# A minibinder against the helical face of a Schlafen AlbA-2 domain

A tryptophan on one of the target's helices was the landmark of this site, offering a broad aromatic surface beside an aspartate. The target was a bacterial Schlafen AlbA-2 domain-containing protein, and the binder was a helical miniprotein of 94 residues. All structures and changes in binding described here came from computation, not experiment.

Target sequence: METQNIEYKPSWRDEYLKVIVAFANKDGGELIIGVDDNGHPIGVNKSKKLLEDIPNKIRNILGIIPSVKIEKVEDKDIIHIFINPSSVSISHNGKYYIRSGSNSFELKGEELTNFLIEKSGKTWDEFVEAKAGFKDINLKTIDEFKKYAEDRIPSIVAEKDCQTILEKLNLQEDKKLKKAAILLFGKNPQ

Starting binder sequence: SPPTMADLTPEEREQFMERARKIAEAAEAAKGDPRLEKEFKKVMIILFLLSEAQIPLSVGIEVLEVLAKGLEGKNREAVLDQVSLLKKLNKKHQ

Predicted structure:
């Protein structure tokens, strides 16, 4: 049966790149070609050519590396396409899709906005941390940084001078801060 | 495929970055207002994705228009000025 992670198709069509995008943007999944809506084998024509063409299309158009296998069932060739979840958002022709139930939905407007923000939230937190630098750190924040940093800079736990703590932290983040400054402020990039 | 920041000239990218800096300045001026800080965080994330060519210009336009509705006055105008530039660049590079 089709699920959020399993889709059945009787033959390959390039429009199914949307289903692959939807799997990649959610929890991953499997697209099975050569079966009816109930998963019963009907087979595909030219399965060896499809085994070559399908992964090439997915890689070249979507930038995803799938796992593609042939299974023979009742003298019929069935193609299995496995897609892992992507750590970055995936689009096809500028459109974004996700799985919900057994369906693939195009994201638009507020849903697209929330998806992109949520997908990028961790990277954004790192960017803001790098850019914050010295200026807005208060005593409570410094204690939290000490706890966060003690595994990487053990000496920071004993350090009482705020400026010295900031210097030790800033040296580790120097490359991130310079890259962030180039992106937003356009200051003297290095 | 739809245009991204990677398809732009250095001069066009600088026009984008100039507007991004003005928005970043507005975001700094909004510090101390938790509601505005939250809205500006979302805007800055989208500007970051655009600058890294991780989303097309057209997607940035759509999403920034949604986010502009959560801002008012000069803050909304700054975001819509970026949208106006992106619309021109997107049309030019289609």
């Amino acid at each position: 049966m089709e699920t959020q992670n399993i889709e059945y198709k009787p033959s390959w069509r390039d429009e199914y790149l949307k289903v692959i995008v939807a799997f990649a943007n959610k929890d991953g999944g499997e697209l099975i070609i050569g079966v009816d809506d109930n998963g019963h084998p009907i087979g595909v024509n030219k399965s060896k050519k499809l085994l070559e063409d399908i992964p090439n299309k997915i890689r070249n158009i979507l930038g995803i590396i799938p796992s593609v296998k042939i299974e023979k069932v009742e003298d019929k060739d069935i193609i299995h396409i496995f897609i892992n979840p992507s750590s970055v958002s995936i689009s096809h022709n500028g459109k974004y899709y996700i799985r919900s139930g057994s369906n693939s939905f195009e994201l638009k407007g507020e849903e697209l906005t929330n998806f992109l923000i949520e997908k990028s939230g961790k990277t954004w937190d790192e960017f803001v941390e790098a850019k914050a630098g010295f200026k807005d750190i208060n005593l409570k924040t410094i204690d939290e940084f000490k706890k966060y940093a003690e595994d990487r800079i053990p000496s920071i736990v004993a350090e009482k001078d705020c400026q010295t703590i900031l210097e030790k932290l800033n040296l580790q983040e120097d490359k991130k801060l310079k890259k962030a400054a180039i992106l937003l402020f356009g200051k003297n990039p290095q | 495929s739809p245009p991204t920041m990677a398809d732009l000239t250095p001069e066009e990218r600088e026009q984008f970055m100039e507007r991004a800096r003005k928005i970043a300045e507005a975001a700094e001026a909004a510090k101390g207002d938790p509601r505005l800080e939250k809205e500006f965080k979302k805007v800055m994330i989208i500007l970051f994705l655009l600058s890294e060519a991780q989303i097309p210009l057209s997607v940035g336009i759509e999403v920034l228009e949604v986010l502009a509705k959560g801002l008012e006055g000069k803050n909304r105008e700054a975001v819509l000025d970026q949208v106006s530039l992106l619309k021109k660049l997107n049309k030019k590079h289609q």

At the start, the binder's second helix laid Lys41, Met44 and Ile45 against target Trp124, with Lys41 also forming a salt bridge to target Asp125. Its third helix ran along the target from Gly109 to Thr113, and its Pro2 rested on target Asn93. Each variant was made from, and compared with, the best design so far, called the parent sequence.

## The third helix and the surrounding contacts

Lysine in place of Gln54, with aspartate in place of Glu62, was predicted to diminish binding greatly. Binder Gln54 had only grazed target Tyr96, whereas Glu62 had hydrogen-bonded to the backbone of target Gly109. Aspartate kept the charge but may have been too short to reach that backbone. The variant had no reliable bound structure in which to check this.

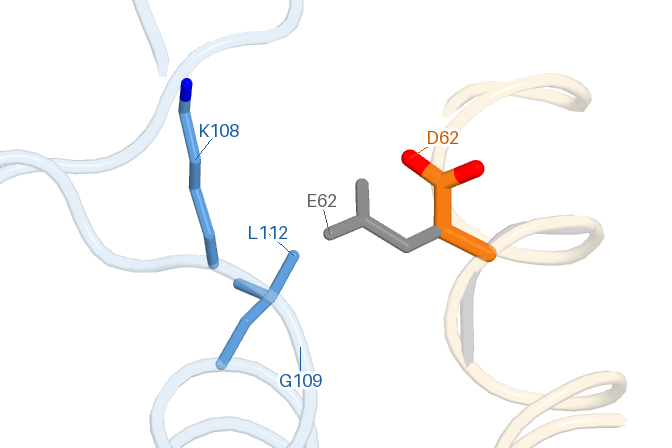
Aspartate in place of binder Glu62, laid onto the parent's pose near target Lys108, Gly109 and Leu112, with the old side chain gray, the new one orange and target residues blue. These views use one predicted model apiece and draw its polar contacts as dashes; the text follows the consensus of the predictions, so the two can differ.

With glutamate in place of Pro2, phenylalanine in place of Leu49 and isoleucine in place of Val66, predicted binding was much weaker. The original residues had rested on the target at Asn93, at Ser120, and at Gly109 and Glu110, respectively. The larger side chains may have crowded a close fit, but the binder could not be placed with confidence and no single substitution could be blamed.

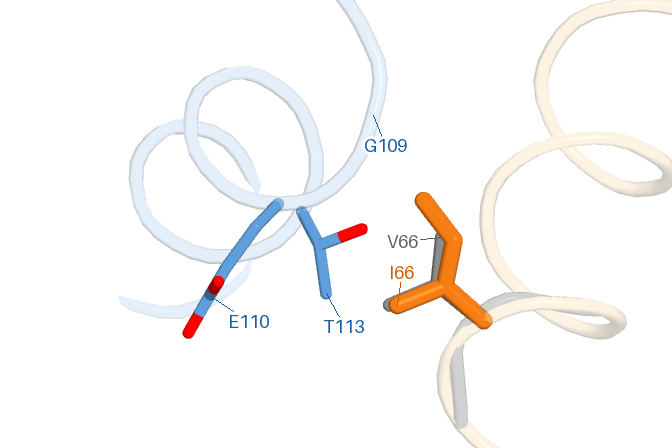
Isoleucine in place of binder Val66, laid onto the parent's pose beside target Gly109, Glu110 and Thr113.

A variant carrying alanine in place of Arg21, threonine in place of Glu62 and phenylalanine in place of Leu67 came out far behind in the prediction. Binder Arg21 had made no lasting contact, and Leu67 had leaned on target Thr113. No dependable arrangement emerged, leaving lost reach at position 62 and extra bulk at 67 as possible causes.

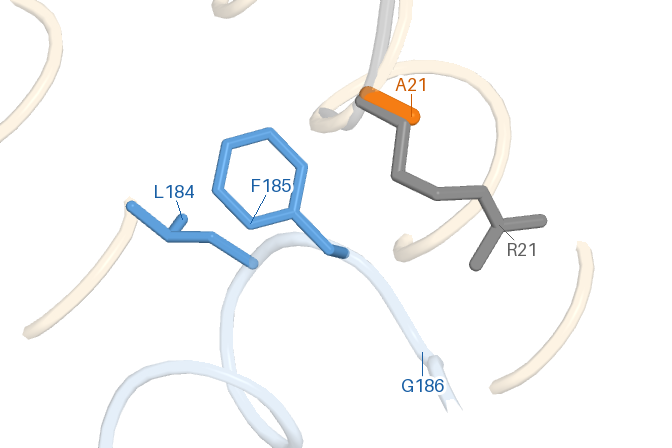
Alanine in place of binder Arg21, laid onto the parent's pose near target Leu184, Phe185 and Gly186.

Lysine in place of both Pro2 and Glu62 was predicted to be very harmful. The new contacts were unresolved, but a lysine side chain could not have accepted the hydrogen bond from target Gly109. This again cast suspicion on binder position 62, although it had never been changed alone.

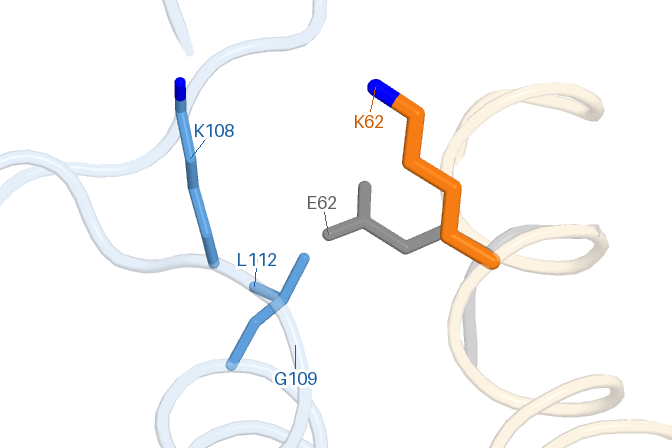
Lysine in place of binder Glu62, laid onto the parent's pose near target Lys108, Gly109 and Leu112.

With phenylalanine in place of Lys41, isoleucine in place of Lys42 and tryptophan in place of Val63, the modelled interface deteriorated severely. Phenylalanine could not keep the salt bridge to target Asp125. Binder Lys42 had lain against target Ile117, and Val63 against target Leu112 and Thr113, where an indole ring may not have fitted. Without a trustworthy structure, these possibilities remained open.

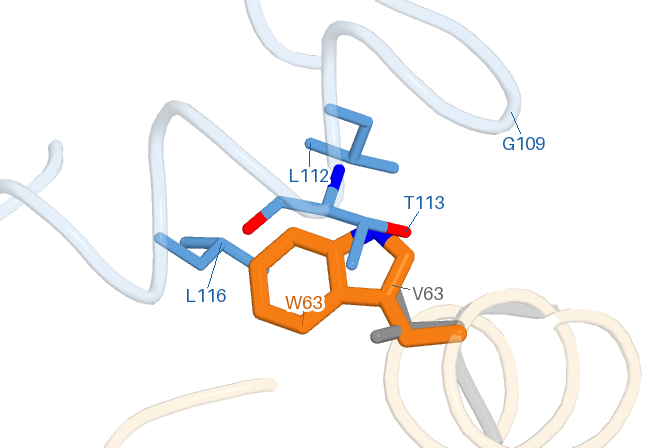
Tryptophan in place of binder Val63, laid onto the parent's pose among target Gly109, Leu112, Thr113 and Leu116.

Arginine in place of both Ile46 and Phe48 made predicted binding far weaker. These second-helix residues had covered hydrophobic parts of the target, the first at Ile117 and the second at Phe127 and Leu183. The variant found no convincing position, plausibly because burying charges against such surfaces was costly.

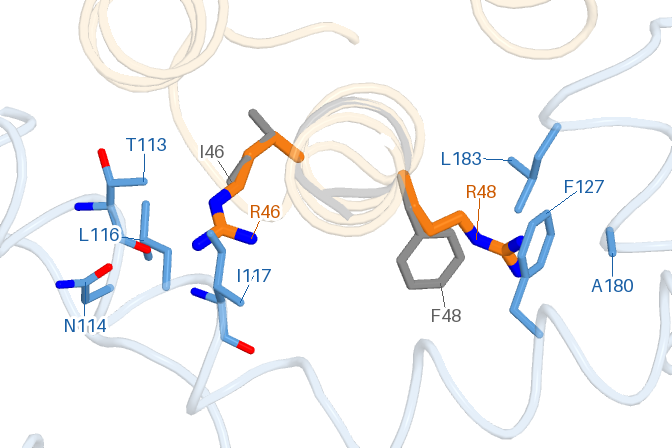
Arginine in place of binder Ile46 and Phe48, laid onto the parent's pose near target Leu116, Ile117, Phe127 and Leu183.

Histidine in place of Pro2, serine in place of Arg21 and tyrosine in place of Val63 were together predicted to diminish binding sharply. The bound geometry was again uncertain. Like the earlier tryptophan, tyrosine put a large ring where valine had met target Leu112 and Thr113, which suggested limited room there.

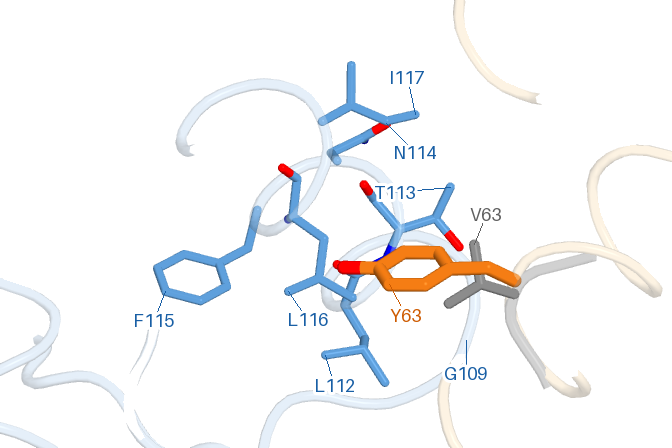
Tyrosine in place of binder Val63, laid onto the parent's pose near target Gly109, Leu112, Thr113 and Leu116.

Threonine in place of Val59, with serine in place of Val63, came out ahead in the prediction. Binder Thr59 kept the contact with target Tyr96, while Ser63 gave up target Leu112 and hydrogen-bonded to Thr113. The binder shifted, bringing its Ile46 onto target Leu116 and its Glu62 snugly against target Gly109. A small hydroxyl side chain may have allowed a better seating, though the two effects were not separated. Both substitutions entered the parent sequence.

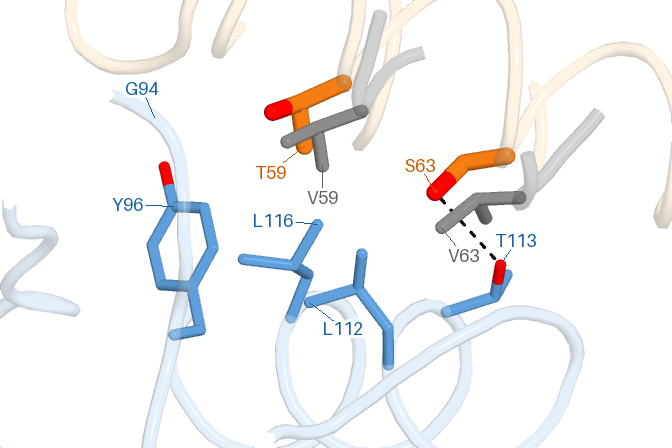
Threonine in place of binder Val59 and serine in place of Val63, with target Gly94, Tyr96, Leu112, Thr113 and Leu116.

## The amino terminus and the tryptophan patch

Histidine in place of Pro2, with asparagine in place of Arg21, was predicted to be harmless but no real gain. The binder shifted, and His2 touched target Asn93 and Gly94 as proline had, adding a hydrogen bond to the Asn93 backbone. Neither residue at binder position 21 engaged the target steadily. The parent sequence was retained, and the result hinted that His2 had not driven the earlier loss.

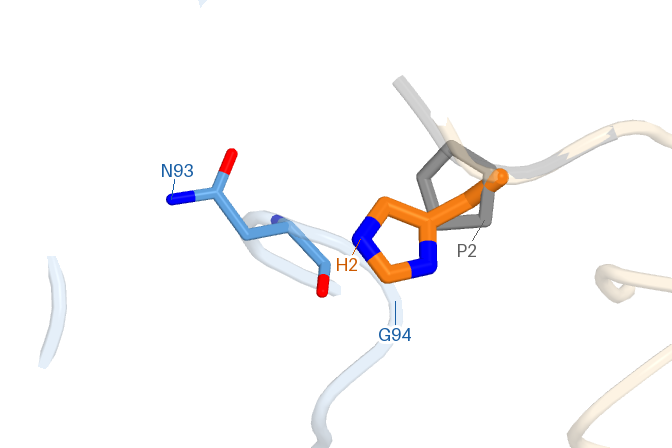
Histidine in place of binder Pro2 beside target Asn93 and Gly94, with the parent laid onto the new pose.

Asparagine in place of Thr4, with tryptophan in place of Phe48, was predicted to boost binding. In this parent, Phe48 no longer had a steady partner, whereas Trp48 reached target Thr123 and Trp124 as the binder moved. Binder position 4 made no lasting contact before or after, so the larger ring was the likelier contributor. Both substitutions were carried forward.

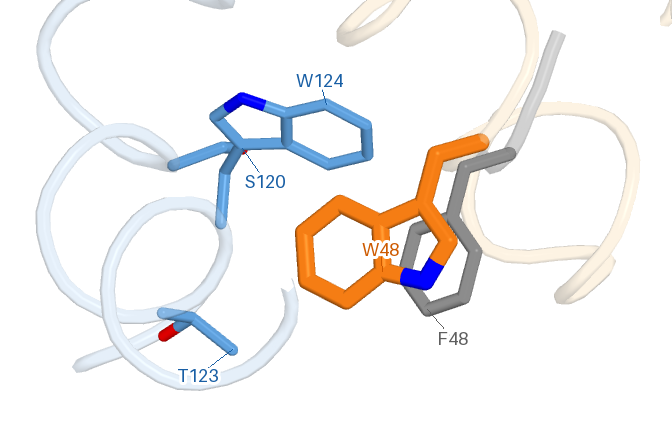
Tryptophan in place of binder Phe48, with target Ser120, Thr123 and Trp124.

With phenylalanine in place of Met44, glutamine in place of Ile45 and threonine in place of Pro56, the modelled interface deteriorated. Binder Phe44 still met target Trp124, and Thr56 only brushed target Gly94. Gln45 traded isoleucine's packing against target Ile117 and Trp124 for a hydrogen bond to the target's Lys122 backbone. As the binder shifted, its Ile55 gained target Leu116 and its Trp48 lost target Thr123. The lost hydrophobic cover probably outweighed the gains, and the variant was dropped.

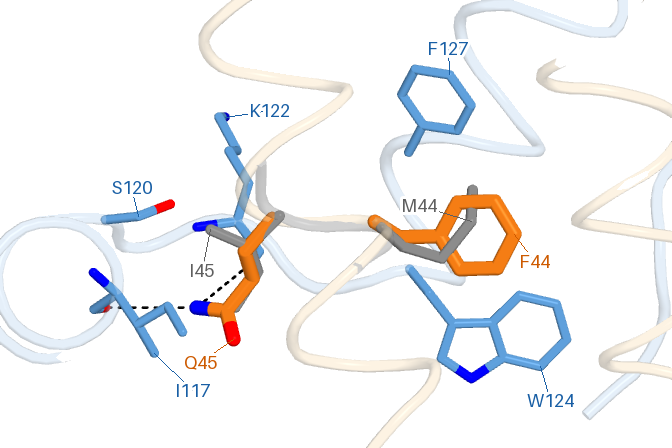
Glutamine in place of binder Ile45 and phenylalanine in place of Met44 near target Ile117, Lys122 and Trp124, with the parent laid onto the new pose.

## The flanking helices and the connecting loop

Leucine in place of Gln54, with methionine in place of Leu67, came out behind in the prediction. Binder position 54 remained at the fringe of target Tyr96. Met67 kept target Thr113 but lost the contact that leucine had by then made with target Ile117, suggesting that the branched side chain fitted better. The parent sequence stood.

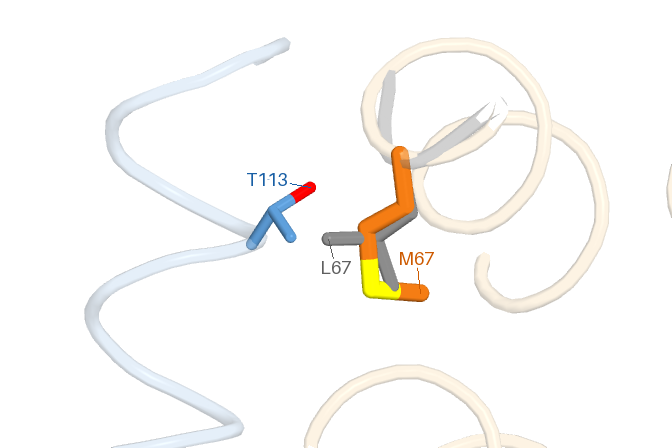
Methionine in place of binder Leu67 beside target Thr113, with the parent laid onto the new pose.

With valine in place of Leu8, leucine in place of Met17 and arginine in place of Lys41, predicted binding was stronger. Binder Arg41 left target Trp124 but kept the Asp125 salt bridge and added a hydrogen bond to the target's Gly121 backbone, a double role suited to its guanidinium group. Binder position 17 moved from target Pro189 to Leu183, while position 8 had no steady contact. The binder also shifted, settling its Arg21 against target Phe145 and Leu184, with a hydrogen bond to the latter's backbone. Credit could not be divided, and all three substitutions joined the parent sequence.

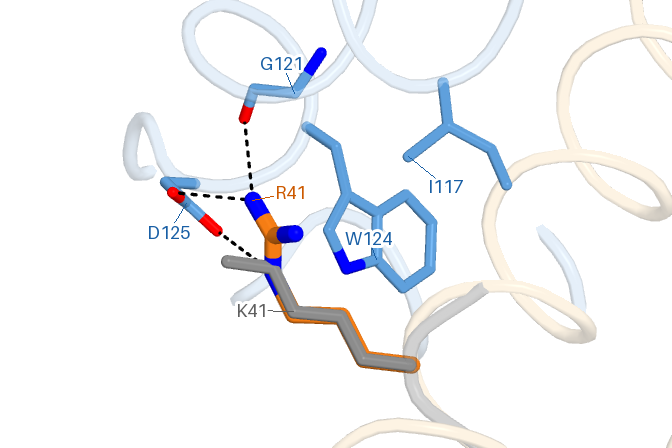
Arginine in place of binder Lys41 near target Ile117, Gly121, Trp124 and Asp125, with the parent laid onto the new pose.

Alanine in place of Glu28, with tryptophan in place of Gln54, left predicted binding essentially unchanged. Binder Glu28 had touched target Arg152 and hydrogen-bonded to Asn170, whereas alanine met target Leu169. Trp54 merely skimmed target Tyr96. Elsewhere, binder Glu25 gained target Phe145 and Met44 gained target Leu184, while Trp48 lost target Leu183. These exchanges may have cancelled out, and neither substitution was kept.

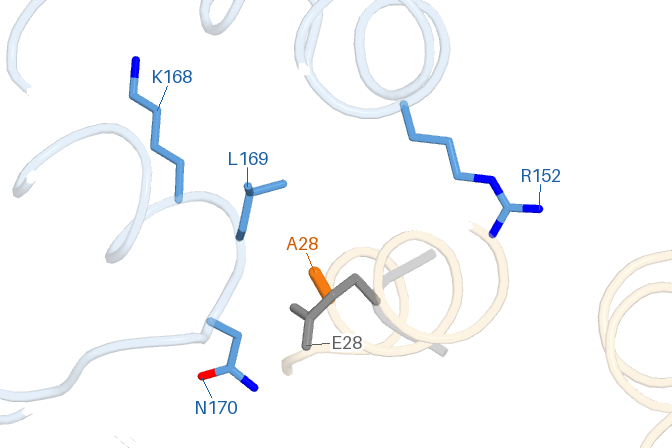
Alanine in place of binder Glu28, with target Arg152, Lys168, Leu169 and Asn170.

Methionine in place of Gln54, with proline in place of Ser63, was predicted to be highly harmful. Binder Met54 lost an already faint contact with target Tyr96. Pro63 lay against target Leu112 and Thr113 but lacked serine's hydrogen bond, and it may also have distorted the third helix.

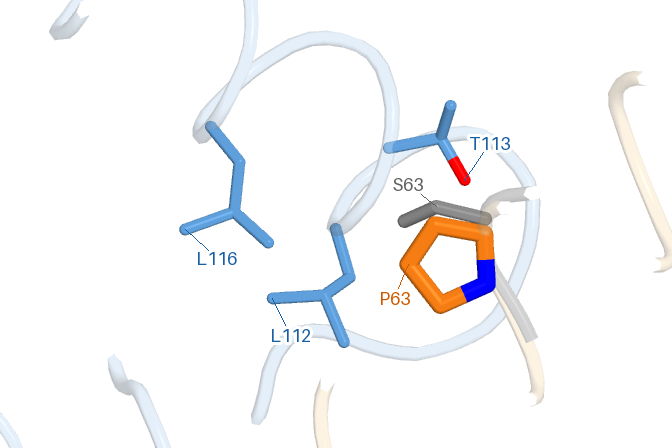
Proline in place of binder Ser63, with target Leu112, Thr113 and Leu116.

## The interface as a whole

The best design carried Asn4, Val8, Leu17, Arg41, Trp48, Thr59 and Ser63. It came out far ahead of the start in the prediction, with a confidently modelled interface.

Final binder sequence: SPPNMADVTPEEREQFLERARKIAEAAEAAKGDPRLEKEFRKVMIILWLLSEAQIPLSTGIESLEVLAKGLEGKNREAVLDQVSLLKKLNKKHQ

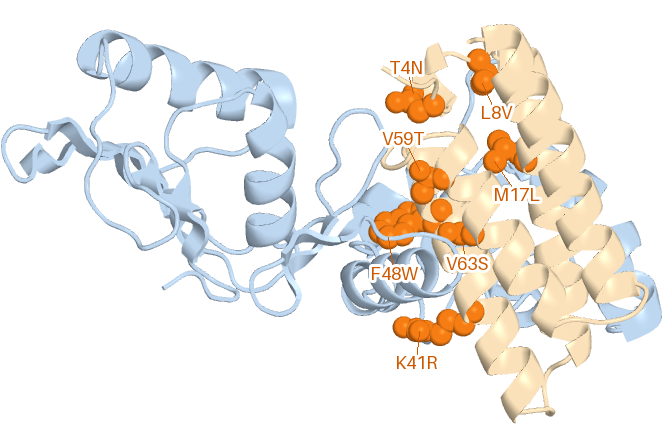
The final complex, with the target pale blue, the binder pale orange and side chains that differ from the start as orange spheres.

The predictions favored a hydrophobic second helix, with binder Met44, Ile45, Ile46 and Trp48 covering target Leu116, Ile117, Trp124 and Leu183, and with Arg41 pairing with target Asp125 at the edge. On the third helix, they favored a glutamate at 62 reaching the backbone of target Gly109, a small hydrogen-bonding residue at 63 facing target Thr113, and leucine at 67. The first helix completed the interface, with Leu17 on target Leu183, Arg21 on target Phe145 and Leu184, and Glu25 paired with target Arg152.

Variants fared worse in the predictions when they carried charged or polar residues at binder positions 45, 46 or 48, a replacement for Glu62, or an aromatic residue or proline at 63. Because every variant combined substitutions, these preferences remained inferences.